The chemical problem at this site on ClpB, the ATP-binding subunit of the ATP-dependent Clp protease from Bacillota, was how to cover a helical surface that mixes greasy side chains with charged ones. Leucine, alanine, valine and tyrosine lay beside lysine and glutamate, and burying a charge is costly unless something replaces the water around it. The binder was a 125-residue nanobody (VHH).

The target sequence was: MKLFRIQSKEEKRLDEIIGRLQMNLSNNYKDSAQANLAELRETYDEMCSQGKLKEKPKTEYGLKLAVYAEKLKGYSHKDQKPYWH

The starting nanobody was: EVQLVESGGGLVQPGGSLRLSCAASGFTFSNYIDSWVRQAPGKGLEWVATIFYVSGSIYYVDSVKGRFTISRDNAKKSLYLQMNSLRAEDTAVYYCARDSLDDIQAFFNLNLKHRGQGTLVTVSS

Predicted structure:
């Protein structure tokens, strides 16, 4: 039995949004990156509510969304410094 | 010189518990995530859990939710994974990893720049 993954139309759409988000982050275009994150969140939530993502891509894209959300919260270098209680 | 050192693995029966530890030292970047990943015999790496340094937000793979708890001790610079209700499918070498959010593509590809040597967890009767 060969192991394979089929990348769905939904996964391709999420990857396209992520690609634009990554580009805007690398160019330090903060407002555009925030817009891409909002688009990613809305698109991901809609797909989940309609049952369009299988469990593995749901987990993978959920983690990616969380990482980019965290990255945009900590965009200021002050918020990125390690502070221990 | 950066270092991550895992410990706490061992042989345990199904339904049992183990607590993994990861000691971190030498890191200078500030916006990072800490993760546990695992590699079962004959399989690739699987992400298990992540904790974000700044927010403290925690995420788990669905297969371990309710059974595993990631935590950290900032004073000891340590990361932990409490594993309860262990099953045979949890058998794997477990690695802790630390990644900068500035270089996150390595994390998404599980090409972890900073990980330890791993600790073996065997769940068997």
């Amino acid at each position: 039995m060969k192991l394979f993954r089929i990348q769905s139309k939904e996964e391709k759409r999420l990857d396209e949004i992520i690609g634009r988000l990554q580009m805007n982050l690398s160019n330090n275009y903060k407002d555009s990156a925030q817009a891409n994150l909002a688009e990613l969140r809305e698109t991901y939530d809609e797909m989940c509510s309609q049952g369009k993502l299988k469990e593995k891509p749901k987990t993978e894209y959920g983690l990616k969304l969380a990482v980019y959300a965290e990255k945009l919260k900590g965009y200021s270098h002050k918020d990125q410094k390690p502070y221990w209680h | 010189e950066v270092q991550l050192v895992e410990s706490g693995g061992g042989l345990v029966q199904p339904g049992g518990s183990l607590r993994l530890s990861c000691a971190a030292s030498g890191f200078t970047f500030s916006n990072y995530i800490d993760s546990w990943v695992r590699q079962a015999p004959g399989k690739g790496l699987e992400w298990v859990a992540t904790i974000f340094y700044v927010s403290g937000s925690i995420y788990y793979v669905d297969s371990v939710k309710g059974r595993f708890t990631i935590s950290r001790d900032n004073a000891k610079k340590s990361l932990y994974l409490q594993m309860n209700s262990l099953r045979a499918e949890d058998t794997a070498v477990y690695y802790c990893a630390r990644d900068s959010l500035d270089d996150i593509q390595a994390f998404f590809n599980l090409n972890l720049k900073h990980r330890g040597q791993g600790t073996l967890v065997t769940v068997s009767s």

Numbering runs sequentially along each chain, without an antibody scheme. All the structures and effects here were predicted by computation and judged at the binding interface, and none was measured.

At the start, the binder's CDR3 lay over target Leu63, Lys64, Val67 and Tyr68 and reached Glu70 and Lys71. CDR2 met target Ala66, Val67 and Glu70, along with the C-terminal tail, while framework Trp47 rested on target Thr59 and Leu63. Each trial made one substitution in the running best.

Trial 1 was F52L in CDR2, and what it did to predicted binding was strengthen it. Leucine covered the same target residues as phenylalanine had: Ala66, Val67 and Glu70. The pose shifted, however, bringing binder Thr50 and Tyr59 against target Leu63 and giving binder Val54 a backbone hydrogen bond to target Glu70. The smaller side chain may have let its neighbours settle onto the helix. This variant became the running best.

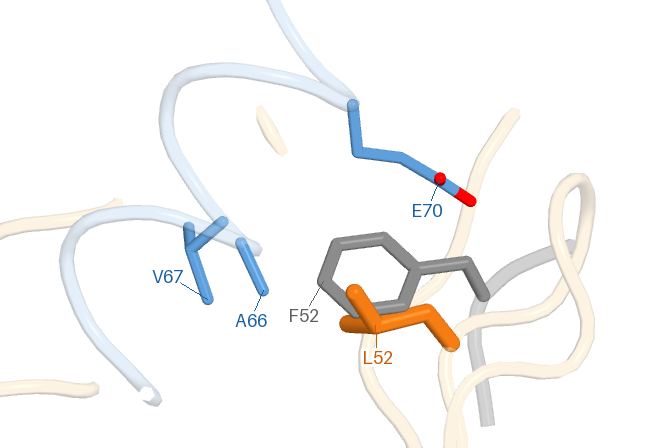
F52L is shown with the old side chain in gray, the new one in orange, and target Ala66, Val67 and Glu70 in blue. Only one of the repeated predictions is pictured each time, with dashes for its possible hydrogen bonds; the description keeps to bonds found in a majority of the models.

With F108E in CDR3, the modelled binder held the target far less firmly. Phe108 had lain against target Lys64, Val67 and Tyr68, whereas glutamate only grazed Gln22, Lys64 and Tyr68. The pose moved, and binder Gln105 lost its hydrogen bond to target Tyr68. A nearby lysine can make an acid look attractive, but this spot probably needed a broad nonpolar face.

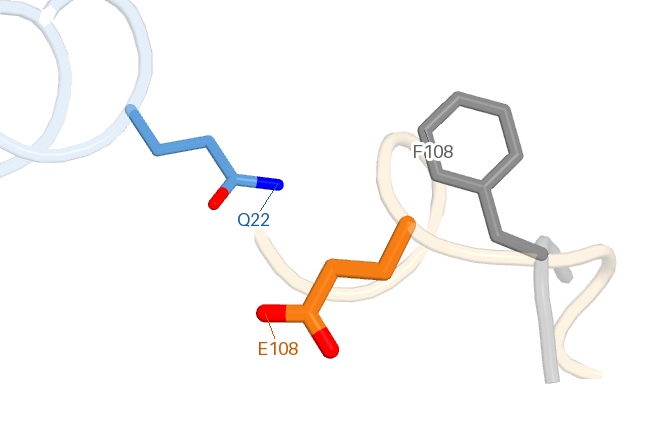
F108E is shown near target Gln22, with the old binder laid onto the new pose.

The predicted effect of F107R, one position earlier in CDR3, was that binding got much weaker. Phe107 had covered target Leu63 and Val67. The arginine variant could not be placed reliably, so its contacts were unknown. A reasonable inference was that a charged group made a poor partner for two aliphatic side chains.

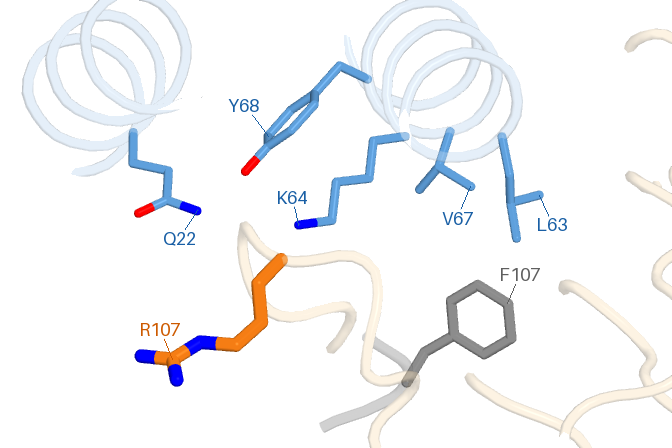
F107R is shown with the variant laid onto the earlier design's pose, beside target Gln22, Leu63, Lys64, Val67 and Tyr68.

The S55G variant's computed affinity for the target decreased. Ser55, in CDR2, had hydrogen-bonded to target Glu70 through both its backbone and its side chain, and glycine kept only a glancing contact. A hydroxyl is a good donor to a carboxylate, so its removal was a likely cause, perhaps compounded by a more flexible loop.

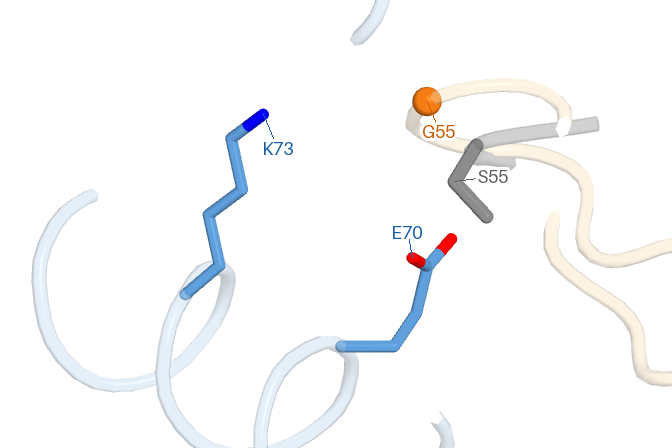
S55G is shown with target Glu70 and Lys73.

What D102Y in CDR3 did to predicted binding was leave it about as it was. Aspartate had only brushed target Lys71, while tyrosine reached Tyr83, Trp84 and His85 at the target's C-terminus. The added contact brought no clear benefit, possibly because a chain end is too mobile to offer much grip. The running best kept Asp102.

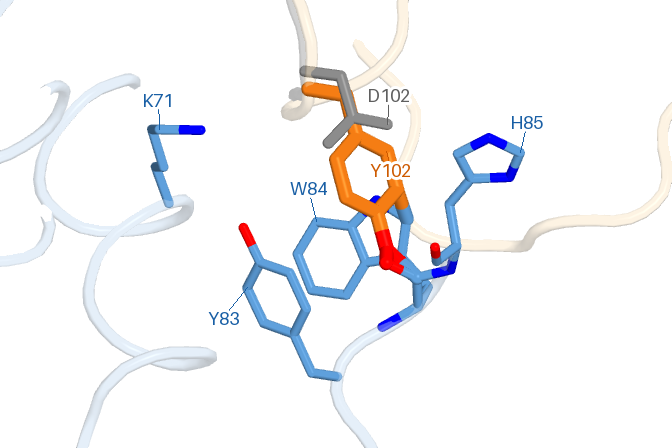
D102Y is shown with target Lys71, Tyr83, Trp84 and His85.

With Q105E, also in CDR3, the binder was predicted to hold the target about as firmly. Glutamate preserved the glutamine's hydrogen bond to target Tyr68 and added one to target Gln22. The cost of taking water away from a charge may have cancelled that gain, and the substitution was not carried forward.

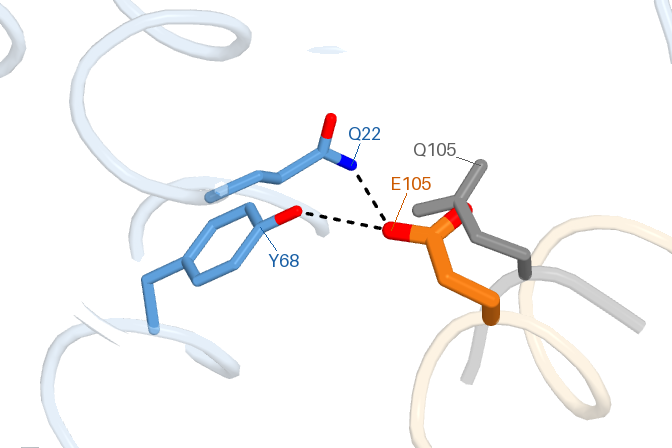
Q105E is shown with target Gln22 and Tyr68.

The expected effect of V54N in CDR2 was that binding got neither stronger nor weaker. Valine had leaned on target Glu70 and made a backbone hydrogen bond to it, but asparagine hardly reached that residue. The contacts did not explain why this loss was tolerated.

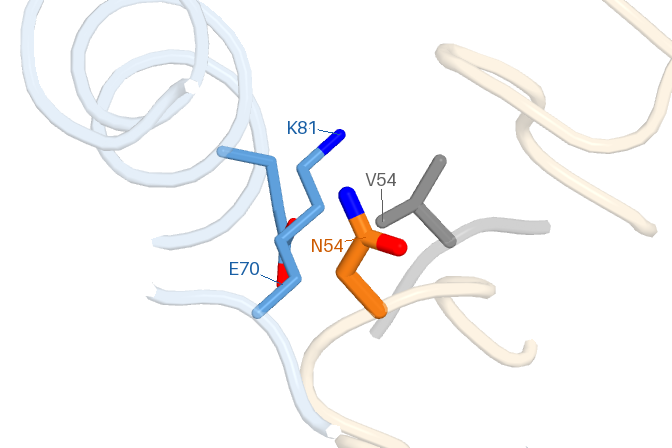
V54N is shown with target Glu70 and Lys81.

The V54T variant's modelled affinity for the target was maintained. Threonine, branched like valine, kept the backbone hydrogen bond to target Glu70 without the side-chain packing. Together, the two trials suggested that the side chain at binder position 54 contributed little. Valine stayed.

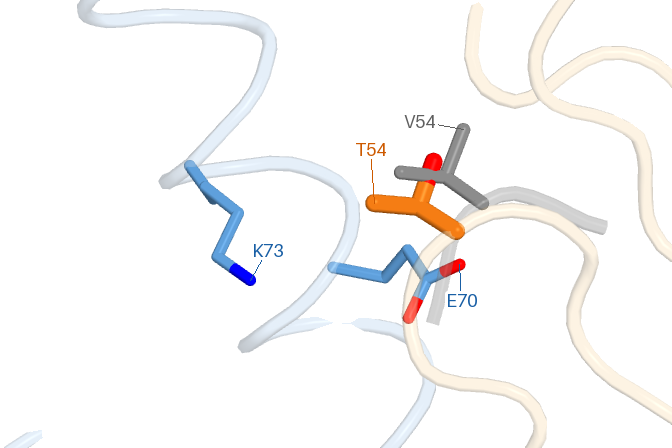
V54T is shown with target Glu70 and Lys73.

What I33Y in CDR1 did to predicted binding was weaken it sharply. In the running best, Ile33 sat against target Val67, but tyrosine found no lasting partner. Binder Thr50 also came away from target Leu63, and binder Asp62 stopped packing against target Glu55. The longer, rigid ring probably did not fit the isoleucine's space and disturbed the surrounding interface.

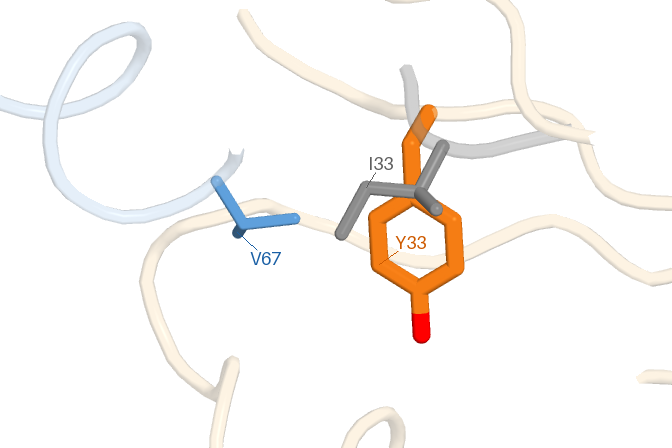
I33Y is shown with target Val67.

With N31R, also in CDR1, the modelled binder held the target more firmly. Asparagine had made no consistent contact. Arginine hydrogen-bonded to the backbone of target Glu70 and Lys71 and lay along Lys71, which binder Ile104 now touched as well. Carbonyls at the end of a helix often lack partners, and arginine's reach and donor groups plausibly suited them, even beside a lysine. N31R joined F52L in the running best.

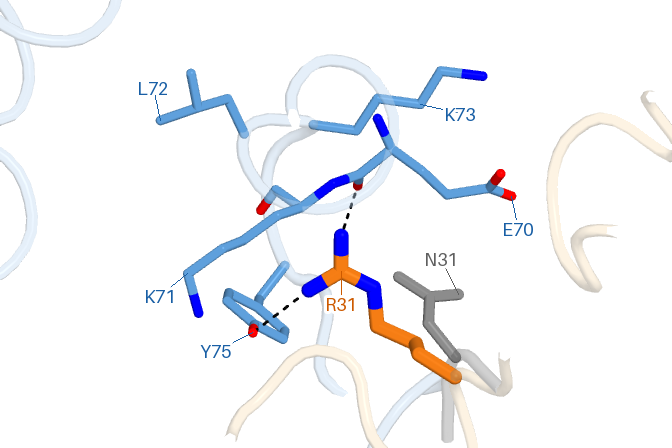
N31R is shown with target Glu70, Lys71, Leu72, Lys73 and Tyr75, with the old binder laid onto the new pose.

The computed effect of I104P in CDR3 was that binding got weaker. Isoleucine had covered target Val67, Tyr68 and Lys71. In a shifted pose, proline instead met target Leu25 and Ser26, with a backbone hydrogen bond to Gln22. New hydrogen bonds linked binder Gln105 to target Ser26, and the backbone at binder Asp103 and Ala106 to target Lys71. Meanwhile, target Lys71 lost its packing with binder Arg31 and its backbone bond with binder Leu101, and binder Leu52 left target Val67. Proline's constrained backbone probably reshaped the loop, trading useful contacts for poorer ones.

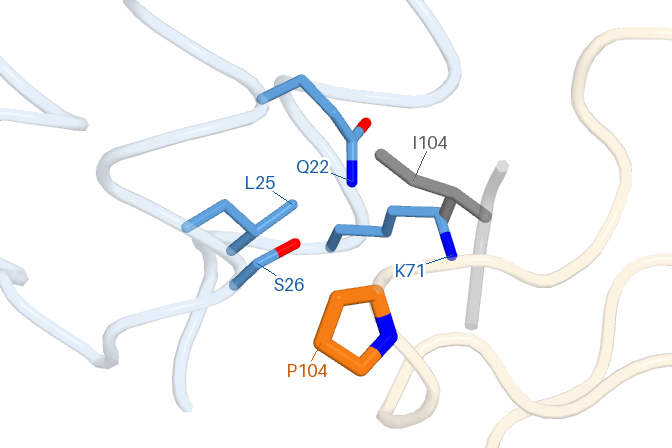
I104P is shown with target Gln22, Leu25, Ser26 and Lys71, with the old binder laid onto the new pose.

The F108M variant's predicted affinity for the target decreased greatly. From this CDR3 position, methionine still reached target Lys64 and Val67, but it no longer covered Tyr68, and the hydrogen bond from binder Gln105 to that tyrosine disappeared. Glutamate had suffered both of these losses too. Being hydrophobic was apparently not enough, and the ring's fit against target Tyr68 seemed to matter.

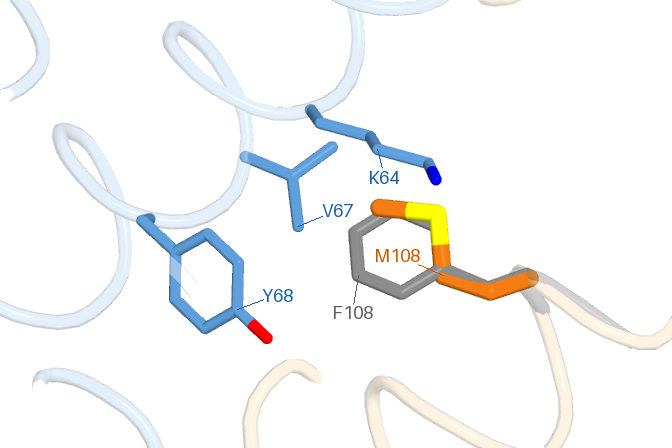
F108M is shown with target Lys64, Val67 and Tyr68.

What Y59W in CDR2 did to modelled binding was strengthen it. Both rings lay on target Gly62, Leu63 and Ala66, so the contact partners alone did not explain the gain. Glycine and alanine leave a shallow stretch on a helix, which the broader indole may have covered more completely. Y59W was added to the running best.

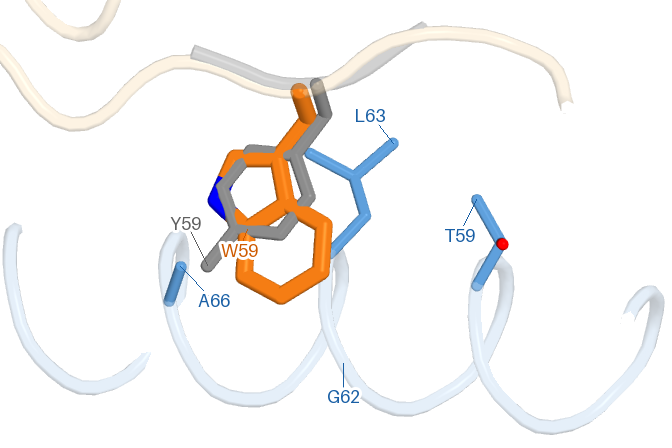
Y59W is shown with target Thr59, Gly62, Leu63 and Ala66.

With I58T, next door in CDR2, the binder was expected to hold the target about as firmly as before. Neither side chain made a persistent contact, which fitted that result. Binder Val54 picked up a contact with target Lys73 to no evident advantage, and Ile58 was retained.

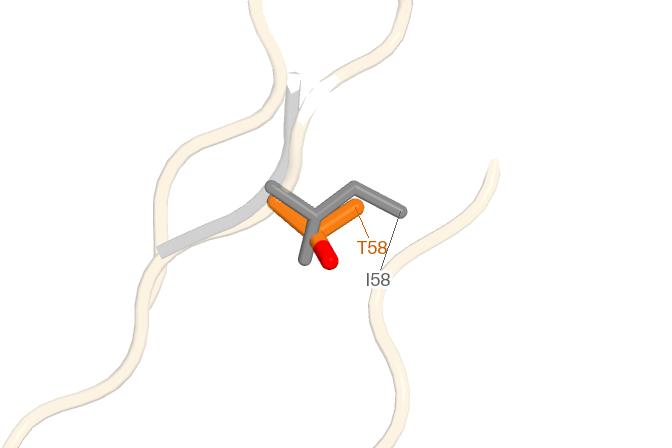
I58T is shown with no target residue close enough to be drawn.

The predicted effect of S57W in CDR2 was that binding got much weaker. Serine had only skimmed target Ala66, and tryptophan pressed against it, so the contacts gave no obvious reason for the drop. Crowding was one possibility, since binder Leu52 and Trp59 already shared that alanine.

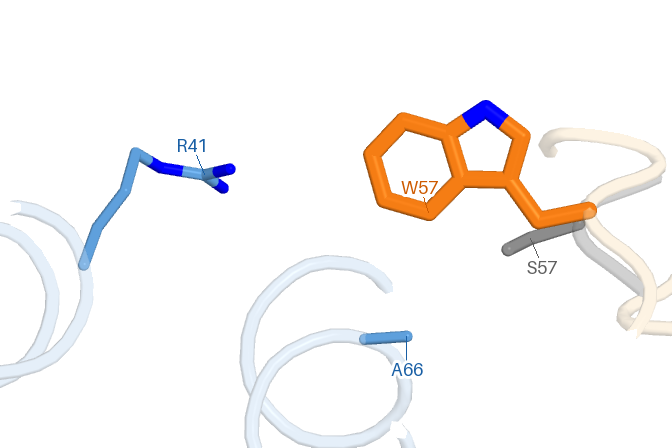
S57W is shown with target Arg41 and Ala66.

The A106S variant's computed affinity for the target was essentially maintained. Neither alanine nor serine at this CDR3 position engaged the target steadily, so the added hydroxyl presumably had little to gain or disturb. The running best was unchanged.

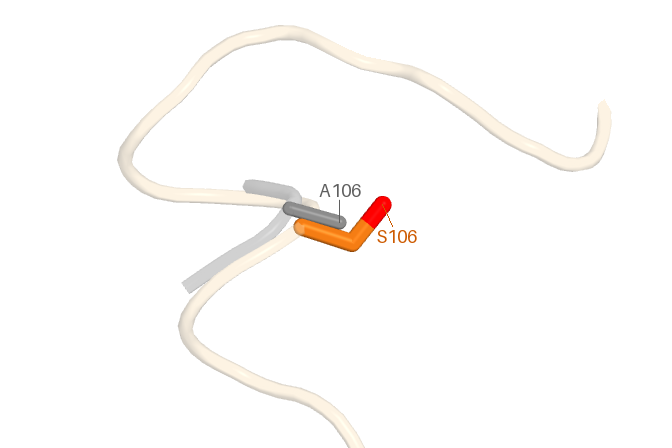
A106S is shown with no target residue near enough to appear.

What I104V in CDR3 did to predicted binding was leave it roughly the same. Valine kept the contacts with target Val67 and Tyr68 but gave up Lys71, and elsewhere binder Lys65 formed a salt bridge with target Glu55. Set beside the proline result, this suggested that a shorter side chain was acceptable as long as it stayed on the hydrophobic patch. Ile104 was kept.

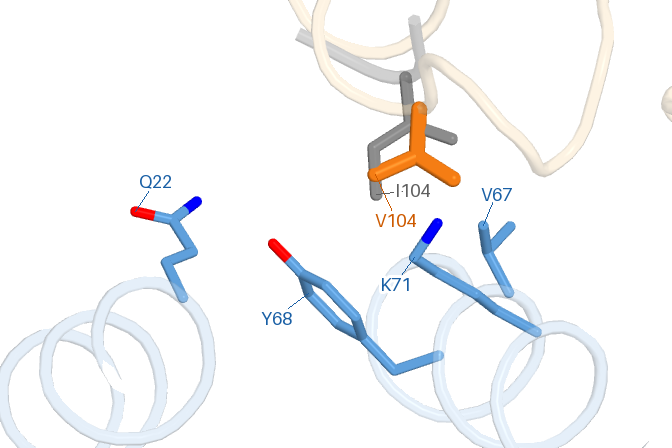
I104V is shown with target Gln22, Val67, Tyr68 and Lys71.

The best design overall carried F52L, N31R and Y59W. It was predicted to bind far better than the start, and its interface was modelled with confidence.

Its sequence was: EVQLVESGGGLVQPGGSLRLSCAASGFTFSRYIDSWVRQAPGKGLEWVATILYVSGSIWYVDSVKGRFTISRDNAKKSLYLQMNSLRAEDTAVYYCARDSLDDIQAFFNLNLKHRGQGTLVTVSS

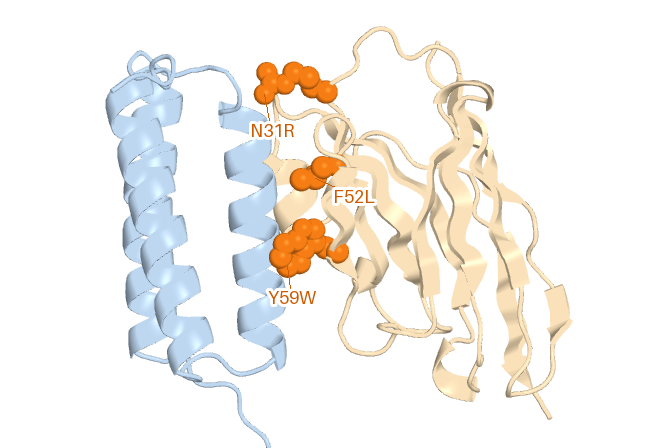
The whole final complex is shown with the target in pale blue, the binder in pale orange, and the side chains that differ from the start as orange spheres.

For this target, the predictions favored a closely fitted nonpolar cover over Leu63, Ala66, Val67 and Tyr68. On the binder, that meant phenylalanine at 107 and 108, isoleucine at 33, isoleucine or valine at 104, leucine in preference to phenylalanine at 52, and tryptophan at 59. Binder Trp47, Thr50 and Leu101 also contacted the helix but were never varied. Around target Glu70 and Lys71, the predictions favored hydrogen-bond donors, with binder Ser55 serving the carboxylate and binder Arg31 the backbone.

Binder positions 54, 58, 102, 105 and 106 tolerated the substitutions tried without improving, even where contacts were added. The changes to avoid in the binder, by these predictions, were a charge in place of either CDR3 phenylalanine, methionine at 108, a bulky ring at 33 or 57, glycine at 55 and proline at 104.